# Fitting a helical minibinder to the putative HNH nuclease YajD

This site on YajD poses a problem of mixed chemistry. Lysines and arginines sit among aromatic rings, small hydrophobic side chains and loops, so a binder must accommodate charge, nonpolar surface and hydrogen-bonding groups side by side.

The target, possibly one domain of the full protein: MTQQEIQYVDECIKEDIHRFYIWGQWKNVRARVLEMDHNECQRCKAKKMYKKATTVHHVNYVKRHPELALEIWYEWHGKKKRNLISLCHDCHEAVHGYRKKEGKKPLTEERWD

The starting binder, 81 residues long: NMELKKLFKLLSQLVDLEFEAEHLANKANEKDEEKIDKLEEKIFDLRPEVEADIDLVQAGKVSAKEAQKMVDKHEKKIAAL

The two are predicted to dock like this:
Amino acid sequence: MTQQEIQYVDECIKEDIHRFYIWGQWKNVRARVLEMDHNECQRCKAKKMYKKATTVHHVNYVKRHPELALEIWYEWHGKKKRNLISLCHDCHEAVHGYRKKEGKKPLTEERWD
Amino acid sequence: NMELKKLFKLLSQLVDLEFEAEHLANKANEKDEEKIDKLEEKIFDLRPEVEADIDLVQAGKVSAKEAQKMVDKHEKKIAAL
């Protein structure tokens, strides 16, 4: 990512994260990730199961790692690891800990906690 | 195949734990970051081993006794996480 892109993400985090998720740069990367993953939920695929992906998940949350917000891969202990992965709705809910608990409000954004 | 079913269950548990550890890492304070990172590293190393053993069992390349040893090994490693 460029410094200008990182600054834009920082601005989105400060003002309104919704601006990030409607951003053309994000939409382009999201489409690329879904294509790479053949529209398959990667958590289900890792379990040898099939389910259609409906979202793209940040392994490193945008608010915590704005410099990785558009990065498909990141370096982790000298290894290349996926930062953006396709998930079905149920897996996305599960990984963010949004469980059906009494009094708990719905997730406001699909990509962060 | 009972051993294969057990390996798939262990894989599923490991995948669930991997995603949970990644979520916890995003929420961790400085004090817990190293502990969670070490957990992620152990999961990263173990998952390919379980996958490879599943492939061997599915291909019919190992005996039932060898497959049970794989199950026992992975059960111990996962329980230690």

All structures here are computer models, and every binding effect is predicted from them rather than measured. The binder meets the target through its first two helices. Each mutant is made from, and compared with, the best design so far, called the reference.

## Mutant 1: E40R

Q: Binder Glu40, in helix 2, lies against target Trp76. Is E40R an upgrade?

A: Yes, a predicted upgrade, and it becomes the reference. Arg40 keeps the tryptophan contact and adds a hydrogen bond to target Tyr74. Its longer reach probably pays for bringing a positive charge near target Lys81.

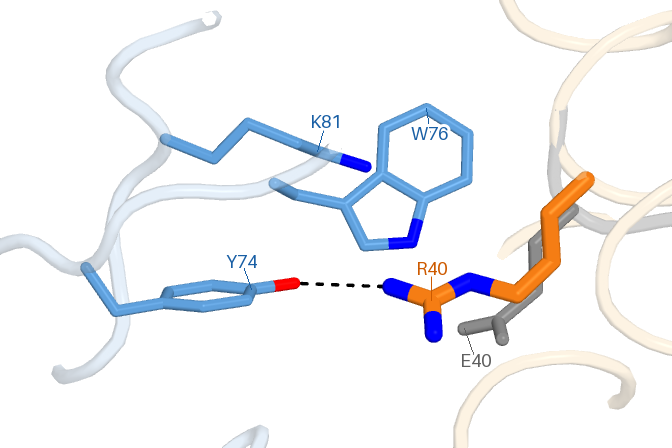
E40R beside target Tyr74, Trp76 and Lys81, with the old side chain gray, the new one orange and target residues blue. Only one of the repeated predictions is pictured each time, with dashes for its possible hydrogen bonds; the description keeps to bonds found in a majority of the models.

## Mutant 2: F44Y

Q: One turn along, binder Phe44 rests on target Trp76 and Lys79. Would F44Y likely compromise the binder's hold?

A: Unlikely; the hold is predicted to tighten, and F44Y is carried forward. Tyr44 packs on target Trp76 and Lys81, binder Asp45 gains a salt bridge to target Lys79, and Arg40 no longer crowds that Lys81. The new hydroxyl has no evident partner, so the benefit may come from these neighboring adjustments.

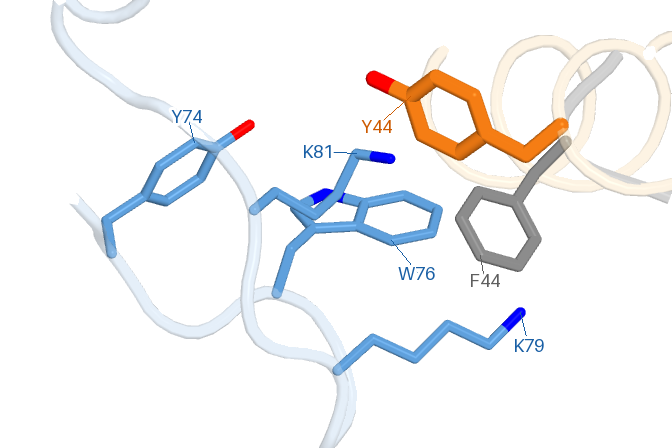
F44Y with target Tyr74, Trp76, Lys79 and Lys81.

## Mutant 3: S12D/D37E/R40F/Y44F

Q: Binder Ser12 touches target Lys47. Binder Asp37, Arg40 and Tyr44 surround target Trp76, the first two hydrogen-bonding to target His77 and Tyr74. Does S12D/D37E/R40F/Y44F enhance binding?

A: No, predicted binding falls sharply. The model cannot place this mutant reliably. Phenylalanine cannot supply Arg40's hydrogen bond, but no single mutation can be blamed.

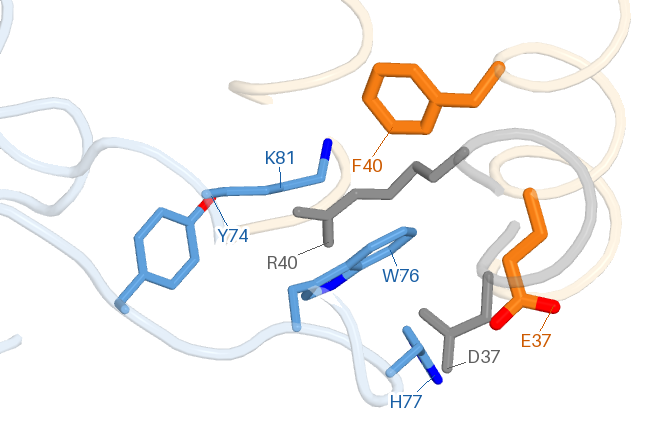
D37E and R40F with target Tyr74, Trp76, His77 and Lys81.

## Mutant 4: E22P

Q: Binder Glu22, within helix 1, contacts target Val59. Any binding benefit from E22P?

A: None; it is a predicted liability. Pro22 still touches the valine, but the binder shifts, losing hydrogen bonds from its Asn26 and Ala28 to target Tyr61 and Arg64, along with the Asp45 salt bridge. Proline lacks a backbone NH and probably distorts the helix.

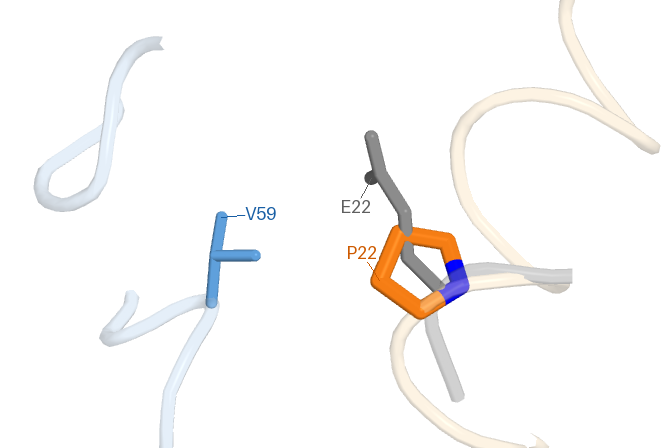
E22P next to target Val59.

## Mutant 5: F19L/R40V/Y44M/R47K

Q: Binder Phe19 sits against target Arg43, Ile85 and Val95. Binder Arg40 and Tyr44 flank target Trp76, while binder Arg47 grazes target Ala46. Verdict on F19L/R40V/Y44M/R47K?

A: Strongly detrimental, by prediction. Leu19 no longer reaches target Ile85, and Val40 cannot bond to target Tyr74, though it and Met44 still touch the tryptophan. The binder moves, and new salt bridges from its Glu18 and Glu22 to target Lys81 do not rescue it. Smaller side chains plausibly fit less snugly, though their separate effects are unknown.

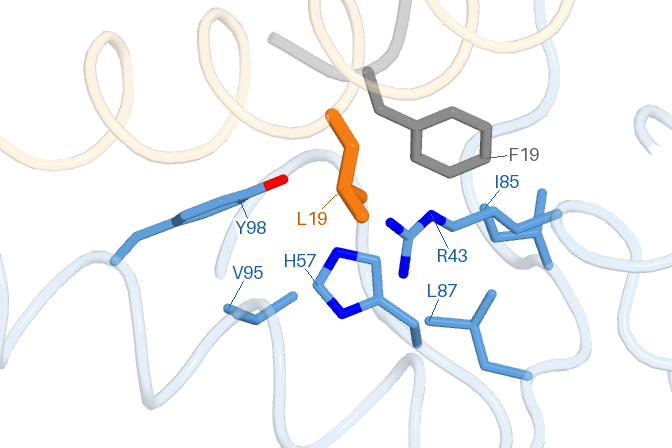
F19L among target residues including Arg43, Ile85 and Val95.

## Mutant 6: N26I

Q: Binder Asn26, at the end of helix 1, hydrogen-bonds to the backbone of target Val59 and Tyr61, and its own backbone bonds to target Arg64. Would N26I be preferred over the reference?

A: No, the reference is predicted to bind far better. Ile26 packs on target Val59 and Tyr61 but makes none of those bonds, and binder Ala28 also releases target Arg64. A hydrocarbon side chain probably covers the loop's polar backbone without satisfying it.

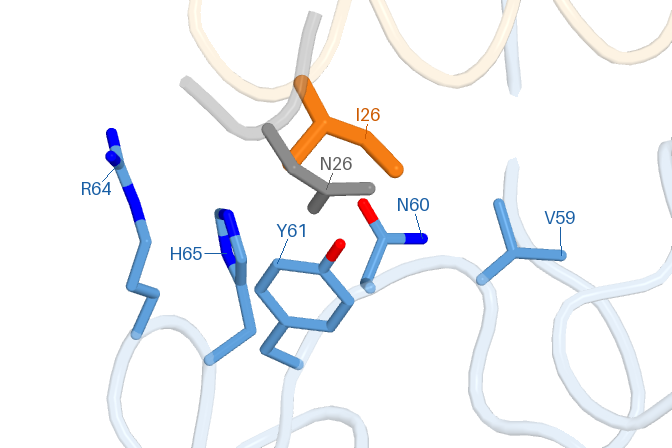
N26I at the target loop containing Val59, Tyr61 and Arg64.

## Mutant 7: K27I

Q: Binder Lys27 only brushes target Tyr61 and Arg64. Is K27I an upgrade?

A: No, more of a sidegrade in the model, so the reference stands. Ile27 is equally marginal, suggesting that this position is too peripheral for its charge to matter much.

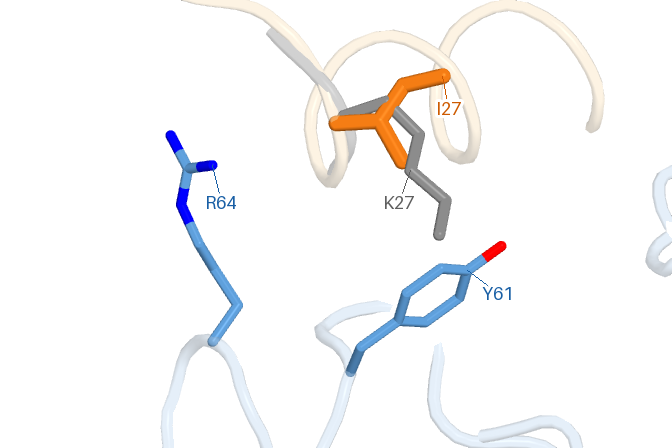
K27I near target Tyr61 and Arg64.

## Mutant 8: F8L/E22Y/K27I/D37Q

Q: Binder Phe8 leans on target Lys48, and binder Glu22 on target Val59. Binder Lys27 is peripheral, while binder Asp37 touches target Trp76 and bonds to His77. Would F8L/E22Y/K27I/D37Q likely compromise the hold?

A: Unlikely; the modelled hold tightens, and all four mutations enter the reference. Leu8 and Tyr22 preserve the old contacts, and Tyr22 adds a hydrogen bond to target Lys81. Gln37 bonds to target Trp76, while binder Glu41 takes over bonding to target His77. These gains may outweigh the lost Ala28 and Asp45 interactions and Arg40's renewed closeness to the target's Lys81. Ile27 remains marginal and was neutral alone, but the credit cannot be divided further.

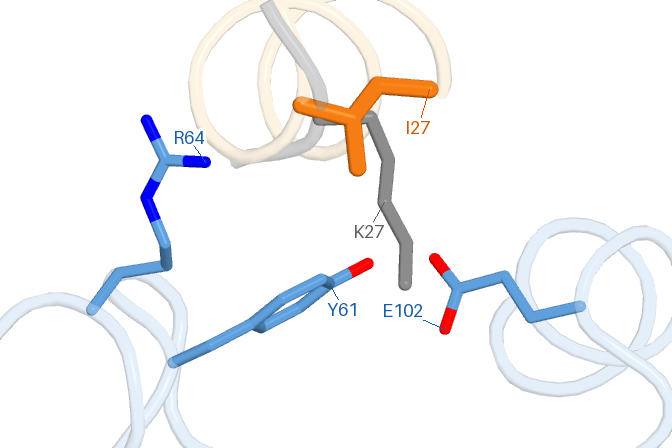
K27I near target Tyr61, Arg64 and Glu102.

## Mutant 9: N26L

Q: Binder Asn26 still bonds to the backbone of target Val59 and Tyr61. Does N26L enhance binding?

A: No, it greatly reduces predicted binding. Leu26 keeps only its backbone bond to target Arg64, and binder Tyr22 loses its bond to target Lys81. Leucine fares as poorly as isoleucine, pointing to the missing amide rather than a particular branching pattern.

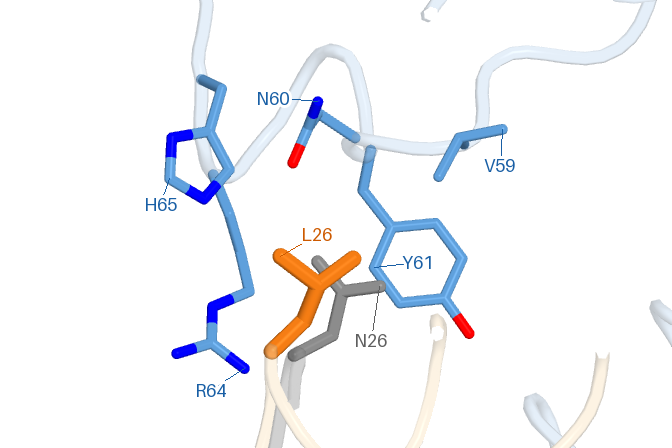
N26L with target Val59, Asn60, Tyr61, Arg64 and His65.

## Mutant 10: V15L

Q: Binder Val15, in helix 1, nestles against target Ala46 and Lys47. Any binding benefit from V15L?

A: None; the model makes it a liability. Leu15 keeps both contacts, but binder Leu11 comes away from target Lys47 and Lys48. New hydrogen bonds from binder Ser12 and His23 do not compensate. Leucine's shape may prop the helices apart.

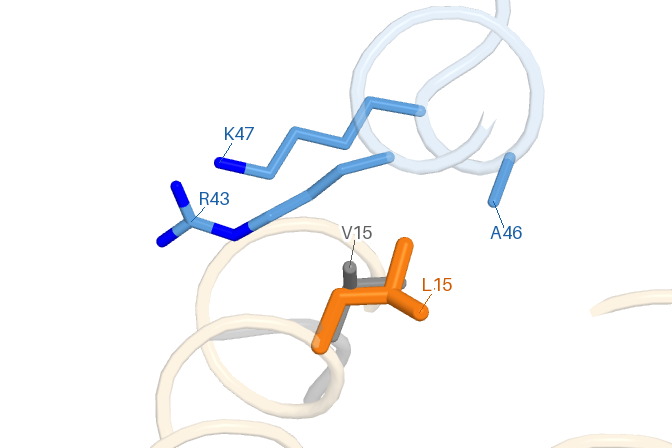
V15L facing target Arg43, Ala46 and Lys47.

## Mutant 11: Y44F

Q: In the current reference, binder Tyr44 lies on target Trp76 and Lys79. Verdict on Y44F?

A: Predicted neutral, so Tyr44 stays. Phe44 makes the same contacts, suggesting that the ring does the work. The earlier advantage of tyrosine may have depended on surroundings that have since changed, including the Asp45 salt bridge.

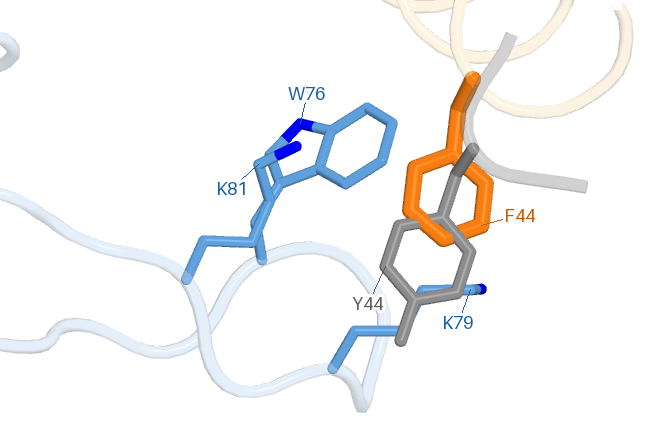
Y44F with target Trp76, Lys79 and Lys81.

## Mutant 12: H23L/N26I/R40E/V50A

Q: Binder His23 bonds to target Tyr61 and packs on Tyr98 and Arg99. Binder Asn26 grips the target loop, binder Arg40 bonds to target Tyr74, and binder Val50 has no stable target contact. Would H23L/N26I/R40E/V50A be preferred over the reference?

A: No, the reference is expected to bind much better. Positions 23, 26 and 40 all lose their hydrogen bonds, although Glu40 gains a salt bridge to target Lys81. N26I was very costly alone and could explain the result without the others.

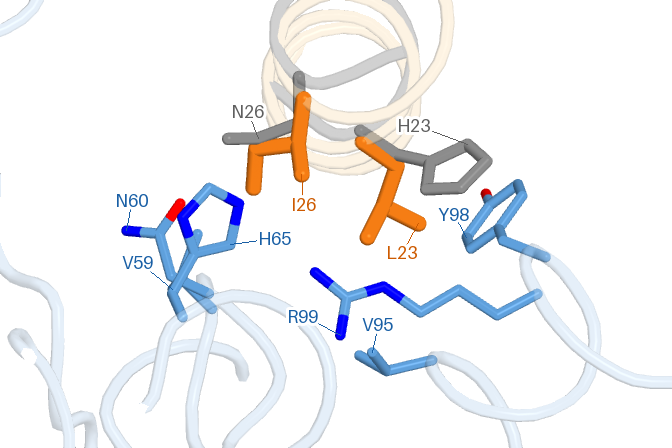
N26I and H23L near target Val59, Asn60, Tyr98 and Arg99, with the old binder laid onto the new pose.

## Mutant 13: H23Y

Q: Binder His23 links target Tyr61 with target Tyr98 and Arg99. Is H23Y an upgrade?

A: No, a predicted sidegrade, and it is not kept. Tyr23 retains only the contact with target Tyr98. The contacts do not explain why this costs so little, but the histidine's hydrogen bond appears dispensable.

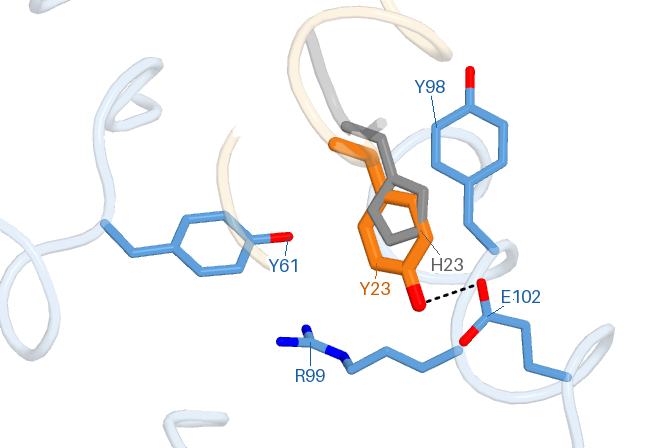
H23Y with target Tyr61, Tyr98, Arg99 and Glu102.

## Mutant 14: R47K

Q: Binder Arg47, in helix 2, scarcely reaches target Ala46. Would R47K likely compromise the hold?

A: Unlikely; the predicted hold stays about the same, as does the reference. The binder's new lysine has no persistent target contact. It preserves the charge, and there was probably little to lose.

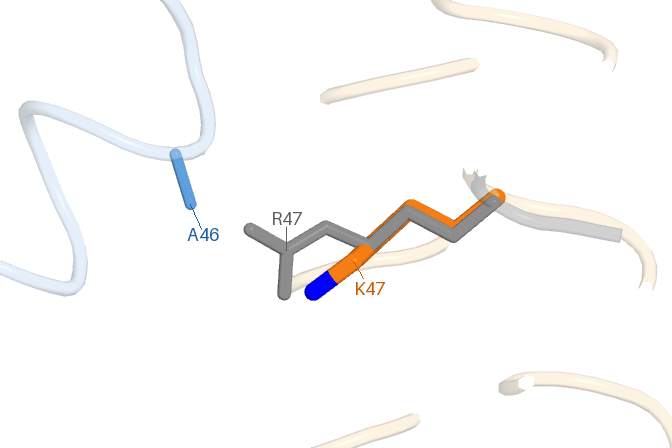
R47K near target Ala46.

## Mutant 15: V15F/E18Q/F19Y/I54K

Q: Binder Val15 and Phe19 pack on the target surface formed by Arg43, Ala46, Lys47, Ile85 and Val95. Binder Glu18 and Ile54 just skim target Lys81 and Lys48, respectively. Does V15F/E18Q/F19Y/I54K enhance binding?

A: No, computed binding drops steeply, and no dependable pose emerges. Crowding at position 15 would fit the leucine result, but the added hydroxyl at 19 or the more positive charge could also contribute.

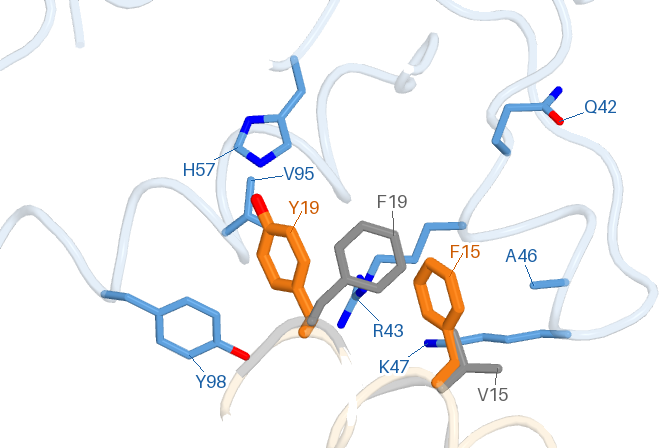
F19Y and V15F near target Arg43, Ala46, Lys47 and Val95, with the mutant laid onto the earlier design's pose.

## Mutant 16: L11F/D16V/Y22W/Q37E

Q: Binder Leu11 touches target Lys47 and Lys48, and binder Asp16 forms salt bridges with target Arg43 and Lys47. Binder Tyr22 and Gln37 bond to target Lys81 and Trp76, respectively. Any binding benefit from L11F/D16V/Y22W/Q37E?

A: None; it is a severe predicted liability. The binder's placement becomes uncertain. Valine cannot replace Asp16's salt bridges, a plausible cause that these combined mutations do not isolate.

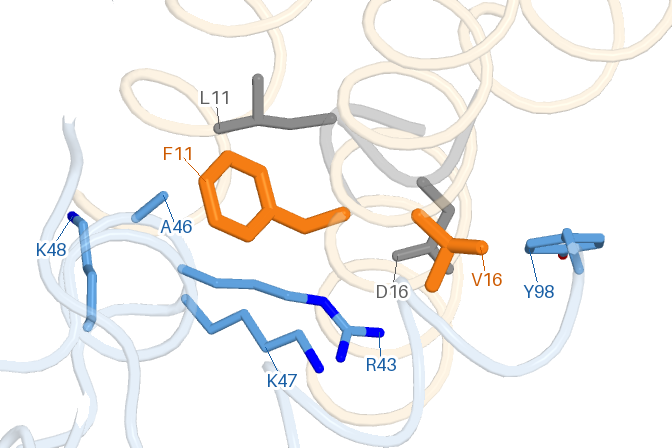
L11F and D16V with target Arg43, Ala46, Lys47 and Lys48.

## Mutant 17: N26I

Q: Binder Asn26 keeps its bonds to the target's Val59 and Tyr61 backbone, now with Tyr22 and Ile27 nearby. Verdict on N26I in this setting?

A: Highly detrimental in the model. Ile26 touches target Tyr61 and keeps the backbone bond to Arg64, but the side-chain hydrogen bonds vanish. Binder Tyr22 and Tyr44 also lose target Lys81 and Trp76, respectively. Different neighbors apparently cannot make up for the amide.

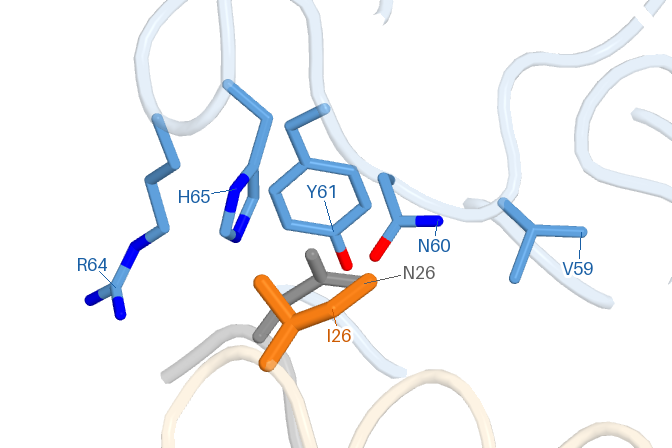
N26I against target Val59, Asn60, Tyr61, Arg64 and His65.

## Mutant 18: D16E/E18D/F19W/H23I

Q: Along helix 1, binder Asp16 pairs with target Arg43 and Lys47, and binder Glu18 is at the fringe of target Lys81. Binder Phe19 meets target Arg43, Ile85 and Val95, and binder His23 bonds to target Tyr61. Would D16E/E18D/F19W/H23I be preferred over the reference?

A: No, predictions favor the reference by a wide margin. The mutant finds no convincing pose. The acidic swaps preserve charge, so shape is the likelier problem, perhaps tryptophan's bulk, though that remains untested alone.

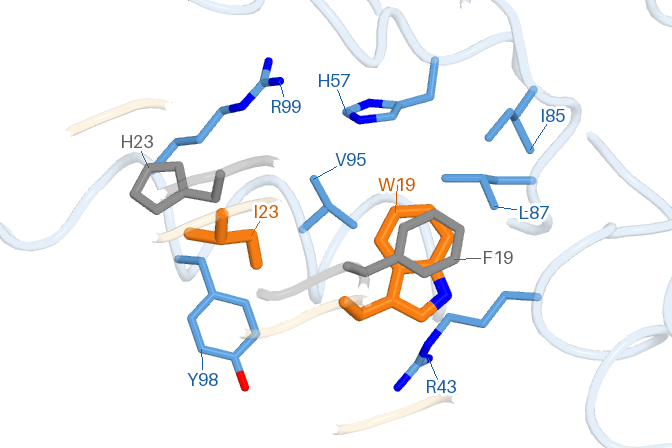
F19W and H23I with target Arg43, Ile85, Val95, Tyr98 and Arg99.

## Mutant 19: V15I

Q: Binder Val15 contacts target Ala46 and Lys47. Is V15I an upgrade?

A: No, the prediction is a sidegrade, and Val15 stays. Ile15 preserves both contacts, though binder Asp55 loses its salt bridge to target Lys48. Isoleucine shares valine's branching near the backbone, which may explain why it is tolerated where leucine is not.

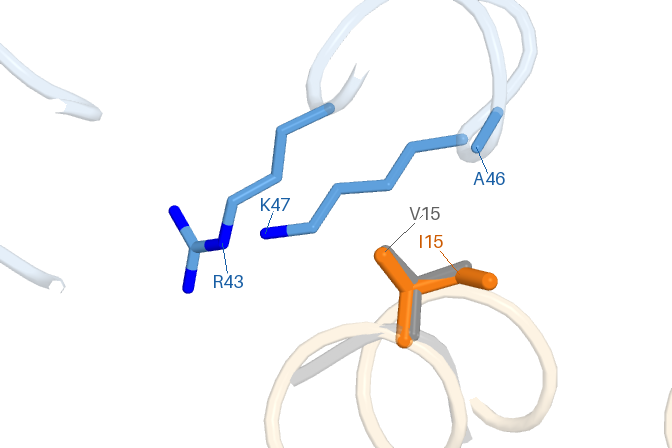
V15I facing target Arg43, Ala46 and Lys47.

## The resulting design

The best design is mutant 8, which carries F8L/E22Y/K27I/D37Q/E40R/F44Y relative to the start. Its interface is modelled with confidence, and it is predicted to bind far better than the starting binder.

Its sequence: NMELKKLLKLLSQLVDLEFEAYHLANIANEKDEEKIQKLREKIYDLRPEVEADIDLVQAGKVSAKEAQKMVDKHEKKIAAL

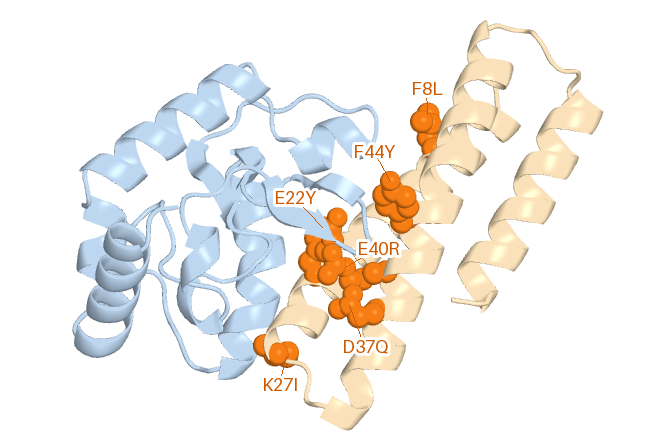
The final complex, with the target pale blue, the binder pale orange and side chains that differ from the start shown as orange spheres.

## What this target wants

The predictions most clearly favor asparagine at binder position 26, whose amide bonds to the backbone of target Val59 and Tyr61. Elsewhere on helix 1, they favor valine or isoleucine at 15, against target Ala46 and Lys47. Binder Asp16 pairs with target Arg43 and Lys47, and binder Phe19 covers target Ile85 and Val95. Both are worth retaining, although neither was changed alone.

Around target Trp76, the models favor arginine at binder position 40, reaching target Tyr74, and an aromatic ring at 44. Binder Tyr22 and Gln37 supply hydrogen bonds, but their support comes only from a combined mutant. Binder positions 23, 27 and 47 tolerate the single swaps tried.

The predictions argue against hydrophobic replacements at 26, proline at 22, leucine at 15, and resizing several interface side chains at once. Despite the site's many positive charges, added salt bridges do not rescue mutants that give up close packing and well-placed hydrogen bonds.